# A minibinder against a CopG family ribbon-helix-helix protein

The target is a CopG family ribbon-helix-helix protein: MPIVSLSFPDQMIKEMDQIQRSGGFAGRSELVRSAIRLLLEDSKEKNALSGHMNAIIVVTHDESNEAPITKLKHEFDDIVKTHIHNKISQSNCVELFLLEGDARKVGSMAHEFQKEDKLKSVKLVAID

Starting binder: KTWITRKTEKERRRRRRRRRRRRRRITITTSSTGGLVTIIIIRIRRISPNLSIRKIIKIIIKIRIIIIKIAA

Modelled complex:
């Protein structure tokens, strides 16, 4: 079993320790292995997407960073059935996109949102 | 022959109108987290009416976890 040394910013180490405790991981190595496994499962799921599907994309962002949302929403307008904008606090907004369409285009939309540096988080949730 | 052609074109126009109407999205703005959950349930059931209640609850829980993390 090879040993690999990794370097992390101090703040990220604090966050890892919080996740380790709350998630019941035995150590940092187990946490990292679990995170990598989740990323691999997400990649396989996206690559296996085919046919017609329904999904939800959840995007969070700072109130001042609406421009990337508007741009990408227009690009994928043909698969958006419902768009819900919710202001959670003074600086935090949640956008929910209920989608129906070609699975590859749904995956492309999620991918494009994930590439946006100005967004806080992006999650794809499959419905059917 | 002309009758058959006109009928086929009328059916194509109806399909195009249905696609455009179907592309029309509903945009909802809310400032309440409780209102958000209600709207999501209603819209999910319209999109996938045969979805089990158990799966709807799982989806709502996932969305609420994301929202709670942001609010914290």
């Amino acid at each position: 079993m090879p040993i690999v040394s990794l370097s992390f910013p101090d703040q990220m180490i604090k966050e890892m320790d919080q996740i380790q405790r709350s998630g019941g991981f035995a150590g940092r190595s187990e946490l990292v292995r679990s995170a990598i496994r989740l990323l691999l499962e997400d990649s396989k799921e996206k690559n296996a997407l085919s046919g017609h599907m329904n999904a939800i994309i959840v995007v969070t962002h700072d109130e001042s960073n609406e421009a990337p949302i508007t741009k990408l929403k227009h690009e994928f307008d043909d698969i958006v059935k419902t768009h819900i904008h919710n202001k959670i606090s003074q600086s935090n907004c949640v956008e929910l996109f209920l989608l129906e369409g070609d699975a590859r285009k749904v995956g492309s939309m999620a991918h494009e949102f994930q590439k946006e540096d100005k967004l806080k988080s992006v999650k794809l949730v499959a419905i059917d | 022959k002309t009758w058959i052609t006109r009928k086929t074109e009328k059916e194509r126009r109806r399909r195009r109108r249905r696609r455009r109407r179907r592309r029309r999205r509903i945009t909802i703005t809310t400032s309440s987290t409780g209102g958000l959950v209600t709207i999501i349930i209603i819209r999910i059931r319209r999109i996938s009416p045969n979805l089990s209640i158990r799966k709807i609850i799982k989806i709502i829980i996932k969305i609420r976890i994301i929202i709670i993390k942001i609010a914290a």

Every structure and outcome described here is computed, and none has been confirmed by experiment.

## The helices and neighbouring loops

In trial 1, R23L/L36F/I70W is predicted to perform worse than the reference, meaning the best design so far, here the starting binder. In the reference, Leu36 rests against the target's Ile84, Asn86 and Leu96, Ile70 meets the target's Thr60, Ile88 and Asn92, and Arg23 has no steady partner. Aromatic rings may crowd the two packed sites, but the variant cannot be placed reliably, and no single substitution can be blamed.

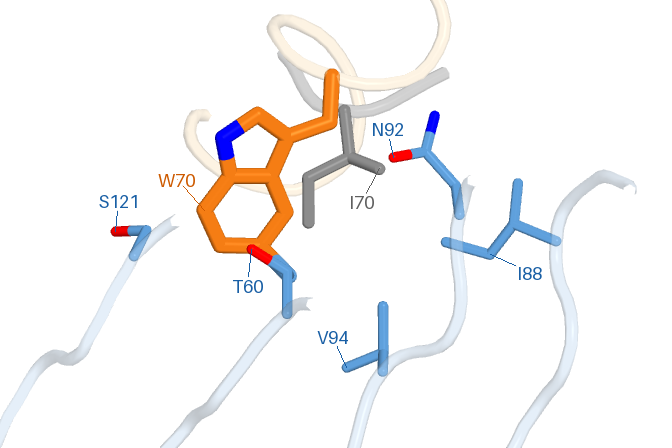
I70W, with the old side chain in gray, the new one in orange, and target residues including Thr60, Ile88 and Asn92 in blue. The close-ups each come from a single predicted structure, whose polar contacts are dashed; the discussion ignores those that don't recur across predictions.

Trial 2, I39V/I44E, gives a binder expected to be weaker than the reference, with no dependable binding position. Binder Ile39 originally covers the target's Ile84, and binder Ile44 lies against the target's Ile56 and Ile127. Shortening one side chain and placing a carboxylate beside hydrocarbon could both undermine this nonpolar contact.

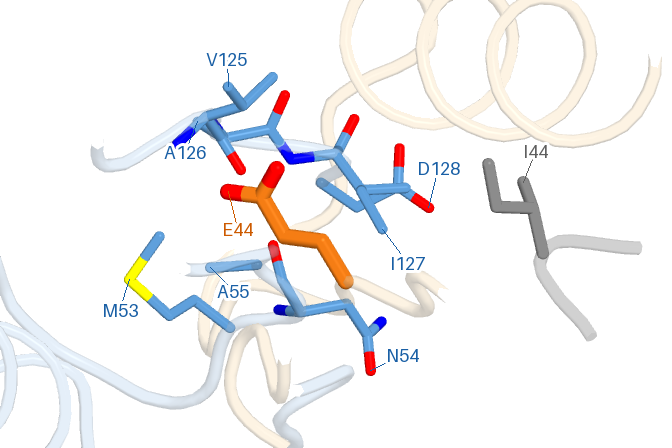
I44E laid onto the reference pose, near target Asn54, Val125, Ile127 and Asp128.

For R25I/R43E/I67T, trial 3, the predicted outcome is a loss of affinity. In the reference, Arg25 forms a salt bridge with target Asp77, Arg43 hydrogen-bonds to target Thr82, and Ile67 touches target Ile88. All three interactions are put at risk, and the modelled complex is too uncertain to show which matters.

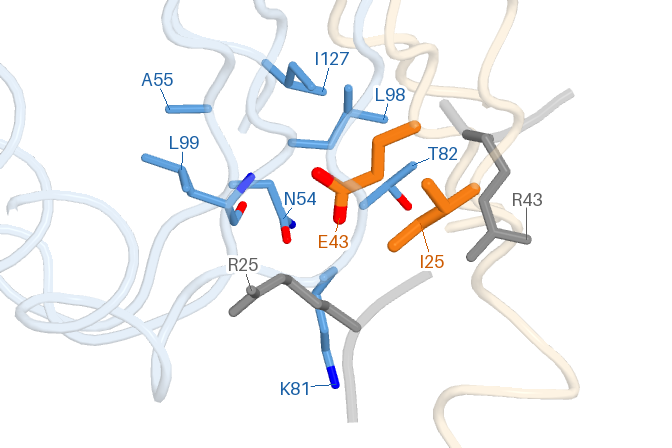
R25I and R43E laid onto the reference pose, with target Lys81, Thr82 and Leu98.

Trial 4 sets L36A against the reference, and predicted binding is weaker. Alanine is probably too short to fill the space that leucine occupies beside the target's Ile84, Asn86 and Leu96. This explanation rests on the old contacts, since the variant finds no well-defined position.

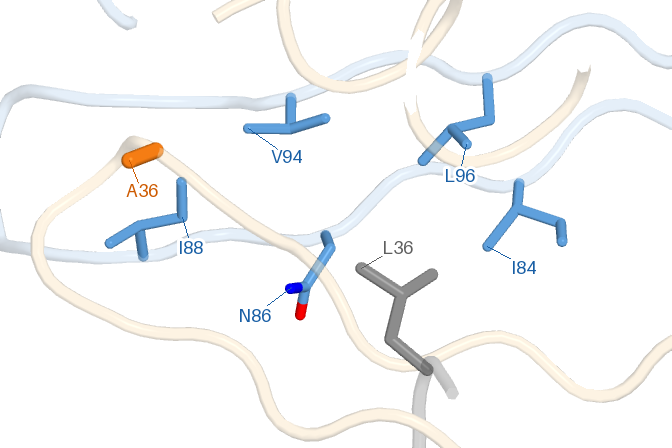
L36A laid onto the reference pose, facing target Ile84, Asn86 and Leu96.

In trial 5, T27Y/I66E is modelled as performing worse than the reference, and its placement is uncertain. Binder Thr27 originally lies against target His83, and binder Ile66 against target Val58 and Lys123. Glutamate could in principle pair with the lysine, but it is a poor partner for valine. The bulky tyrosine may also contribute.

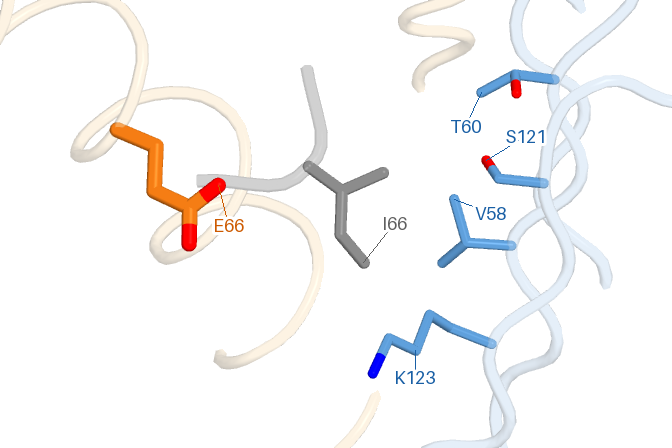
I66E laid onto the reference pose, near target Val58, Thr60 and Lys123.

The S48D variant of trial 6 is predicted to be a weaker binder than the reference. Binder Ser48 hydrogen-bonds to the target's Asp128, so aspartate here would bring two negative charges together. Repulsion is a plausible cause, although no trustworthy complex emerges to show it.

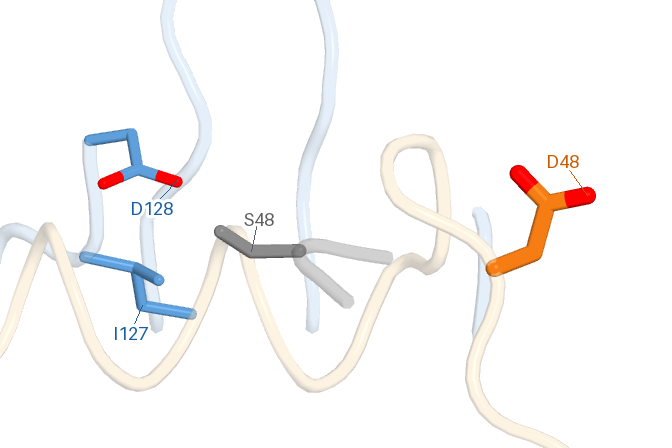
S48D laid onto the reference pose, beside target Ile127 and Asp128.

## The paired strand and its surroundings

For I26V, trial 7, the prediction is essentially no change in affinity, and the reference stays. With either side chain, binder residue 26 makes backbone hydrogen bonds to the target's Lys81 and His83. Both amino acids are β-branched and suit a strand, which probably explains the tolerance. Elsewhere, binder Ile47 gains contact with target Lys81, while binder Ile70 loses target Asn92.

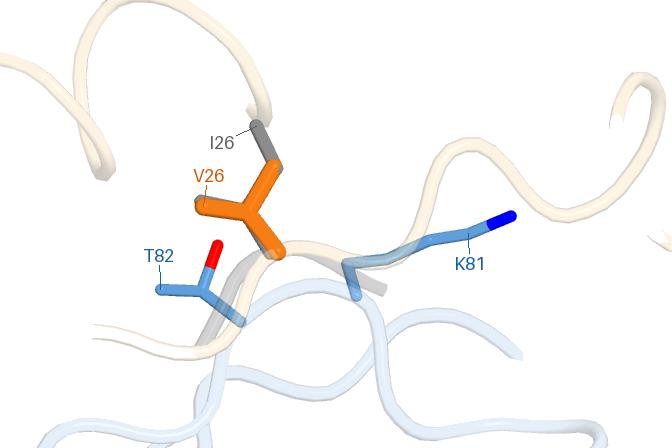
I26V beside target Lys81 and Thr82.

Trial 8 compares I28L/I39R with the reference: computed binding is weaker, with no settled arrangement on the target. Binder Ile28 originally pairs through its backbone with the target's His83 and His85, and binder Ile39 covers target Ile84. Leucine favors strands less than isoleucine does, and arginine brings charge to a nonpolar contact, so either could be responsible.

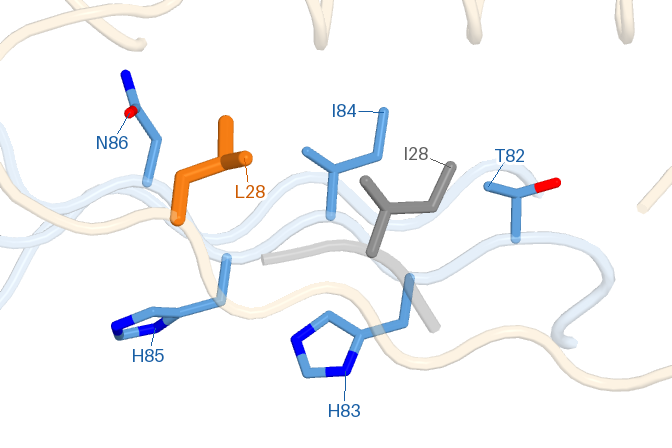
I28L laid onto the reference pose, along target His83, Ile84 and His85.

In trial 9, S31R/R43Q/I44A is expected to fare worse than the reference. Before the change, binder Ser31 only grazes the target's Asn86 and Lys87, Arg43 bonds to target Thr82, and Ile44 contacts target Ile56 and Ile127. Lost nonpolar bulk at 44 is one possible cause, but the variant cannot be positioned reliably and the three effects are not separable.

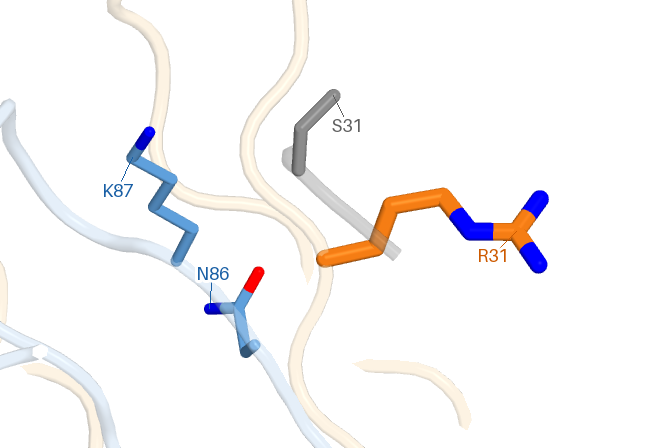
S31R laid onto the reference pose, near target Asn86 and Lys87.

Trial 10, R43Q/A71L, yields a binder predicted to be stronger, and it becomes the reference. Binder Gln43 keeps the hydrogen bond to target Thr82 but gives up arginine's contact with target Leu98. Binder Leu71 settles against target Ile88, which alanine hardly reaches. The binder's Ile28, Thr29 and Ile47 also gain contacts with the target's Ile84, His85 and Lys81 respectively, while its Leu36 loses target Ile84.

Better coverage of nonpolar surface may explain the gain, though neither substitution is tested alone. Since R43Q also appears in trial 9, that loss more likely involves S31R or I44A.

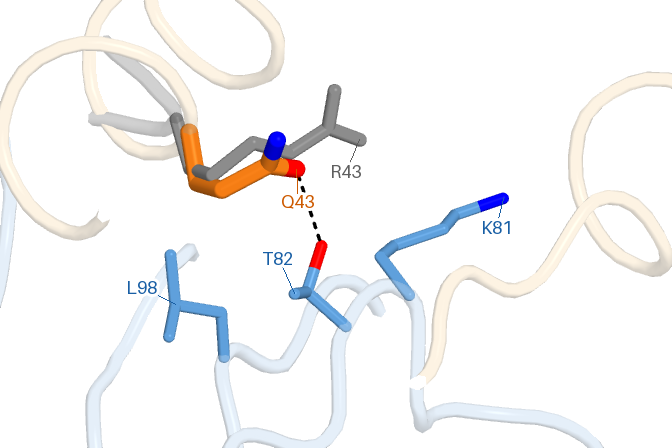
R43Q with target Lys81, Thr82 and Leu98.

Trial 11 repeats I26V on the new reference, and predicted affinity is about the same, so it is not kept. Valine preserves both the backbone bonds to the target's Lys81 and His83 and the contact with its Thr82. Isoleucine's extra carbon appears to add little.

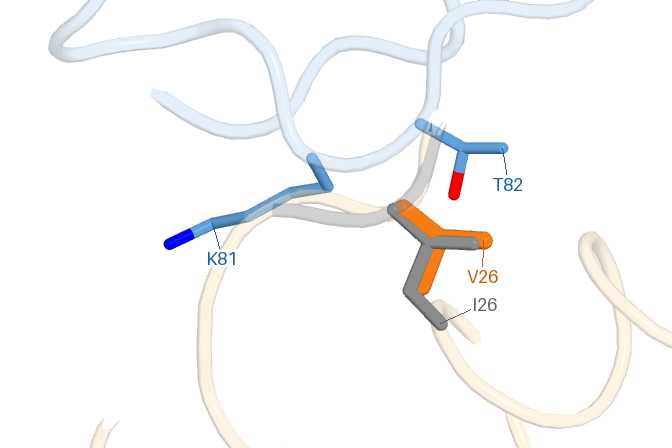
I26V in the R43Q/A71L background, beside target Lys81 and Thr82.

Trial 12 sets I26V/I28V/S48W against the reference: modelled binding is stronger, and all three substitutions are carried forward. Both valines retain their backbone pairing, although their contacts with the target's Thr82 and Ile84 drop away. Whereas binder Ser48 only skims the surface in the reference, Trp48 lies against the target's Asn54, Ile56, Leu98 and Ile127 and hydrogen-bonds to that asparagine. Binder Thr27 gains a hydrogen bond to target Lys73, and binder Ile44 loses target Ile56.

An indole offers a broad nonpolar face and a hydrogen-bond donor, a good match for this mixed patch. It is a plausible source of the gain, but its effect is not isolated from those of the valines.

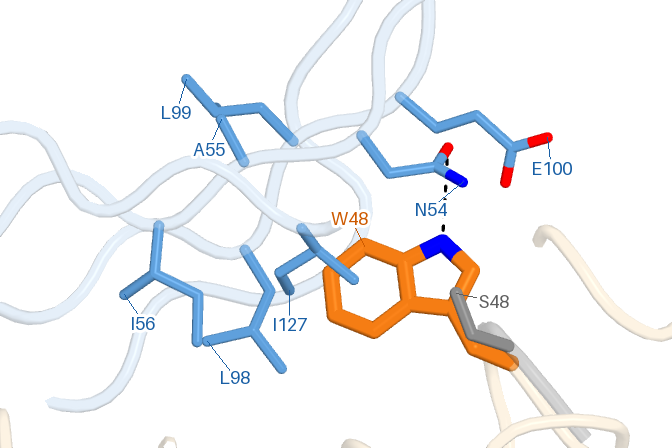
S48W among target Asn54, Ile56, Leu98, Glu100 and Ile127.

## The helical face and the rim

In trial 13, I70A is predicted to outperform the reference and replaces it. Binder Ile70 by now rests only on target Thr60, and alanine keeps that contact. Binder Ile63 gains target Val58, while hydrogen bonds are lost between binder Thr27 and target Lys73 and between the backbones of binder Thr30 and target Lys87. Alanine is small and favors helices, so it may let this helix sit more comfortably against the target's sheet.

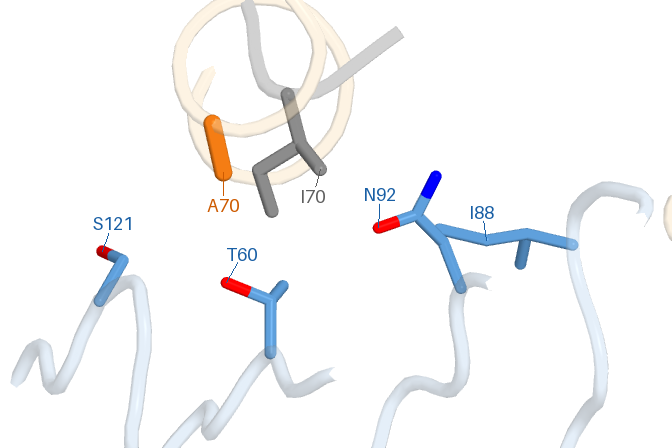
I70A near target Thr60, Ile88 and Asn92.

The I40L variant of trial 14 is expected to bind about as well as the reference and is not retained. Either isomer contacts target Leu96, suggesting that nonpolar bulk matters more here than branching. Other contacts trade off: for example, binder Thr30 regains its backbone bond to target Lys87, and binder Arg25 exchanges its salt bridge with target Asp77 for a hydrogen bond to that residue's backbone.

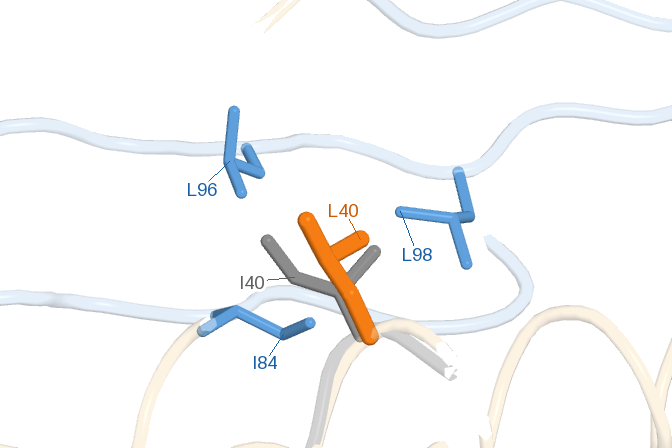
I40L facing target Ile84, Leu96 and Leu98.

For R24D, trial 15, the computed outcome is no appreciable change in affinity, and the reference stands. Arginine and aspartate alike merely brush the target's Lys81. This loop position is probably too peripheral for even a charge reversal to matter.

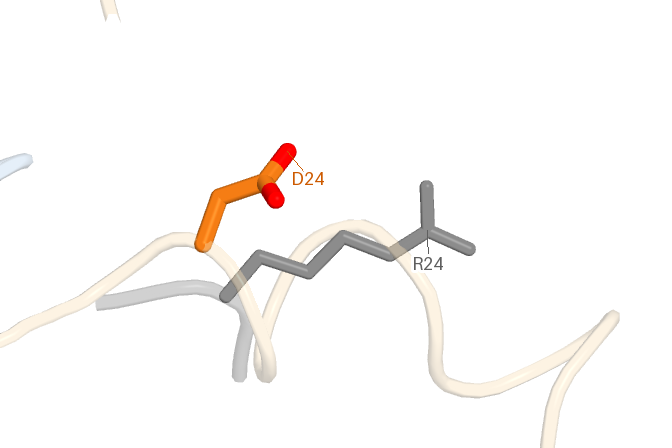
R24D, with no target residue close enough to be drawn.

Trial 16 compares K62R with the reference: predicted binding is roughly equivalent, and the substitution is not kept. Arginine rests against target Val125, which lysine scarcely reaches. An added contact therefore need not bring a detectable benefit.

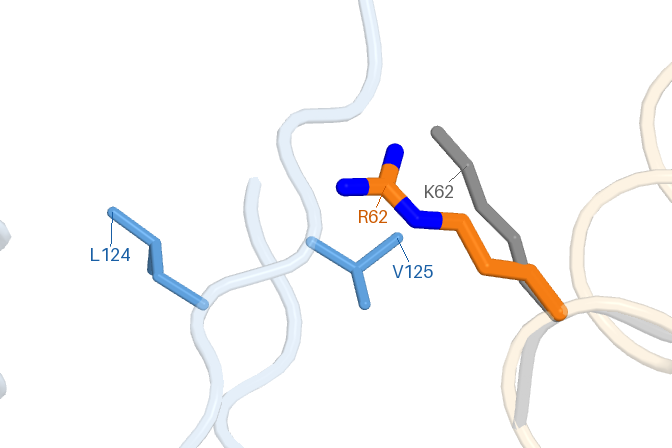
K62R beside target Leu124 and Val125.

In trial 17, T27D/I63V is modelled as performing on par with the reference, which stays in place. Binder Asp27 loses threonine's contact with target His83, and binder Val63 keeps the target's Val58 and Leu96 but no longer reaches its Ile56. Binder Gln43 loses its hydrogen bond to target Thr82, which binder Ile47 now touches. The contacts do not explain why these losses cost so little.

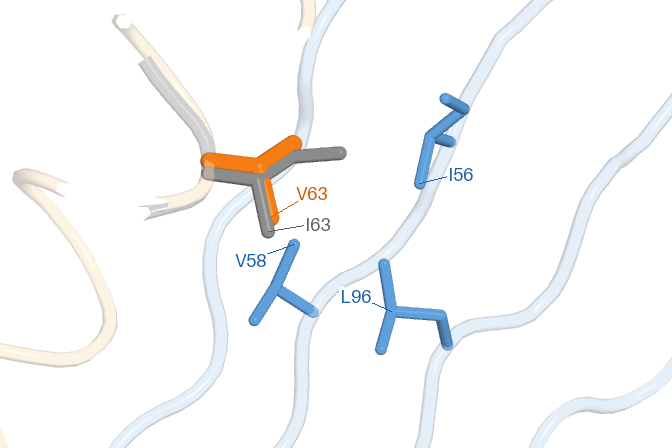
I63V facing target Ile56, Val58 and Leu96.

## The whole interface

The best design is that of trial 13. It carries I26V/I28V/R43Q/S48W/I70A/A71L and is predicted to bind far better than the starting binder, with a confidently modelled interface.

Final binder: KTWITRKTEKERRRRRRRRRRRRRRVTVTTSSTGGLVTIIIIQIRRIWPNLSIRKIIKIIIKIRIIIIKALA

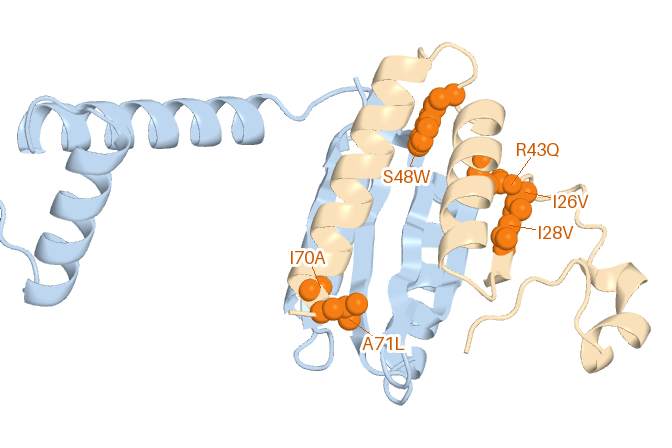
The final complex, with the target in pale blue, the binder in pale orange and the side chains that differ from the start as orange spheres.

The predictions favor a binder strand whose residues 26, 28 and 30 pair with the backbone of the target's Lys81, His83 and His85. β-Branched side chains suit this strand, with isoleucine and valine interchangeable at 26.

Beside the strand, they favor nonpolar helical side chains over the target's sheet: leucine at 36, isoleucine or leucine at 40, and aliphatic residues at 39, 44, 63, 66 and 67, although the evidence for these last five comes from contacts and combined substitutions. Alanine is preferred to isoleucine at 70, the only gain traced to a single substitution. The favored combinations also place tryptophan at 48 over the target's Asn54, Ile56, Leu98 and Ile127, glutamine at 43 by target Thr82, and leucine at 71 on target Ile88. Binder positions 24 and 62 tolerate the changes tried.

The predictions argue against trimming binder Leu36 to alanine or placing aspartate at 48, near target Asp128. More tentatively, because these changes come only in combinations, they disfavor charged side chains at 39, 44 and 66 and large aromatic rings at 36 and 70.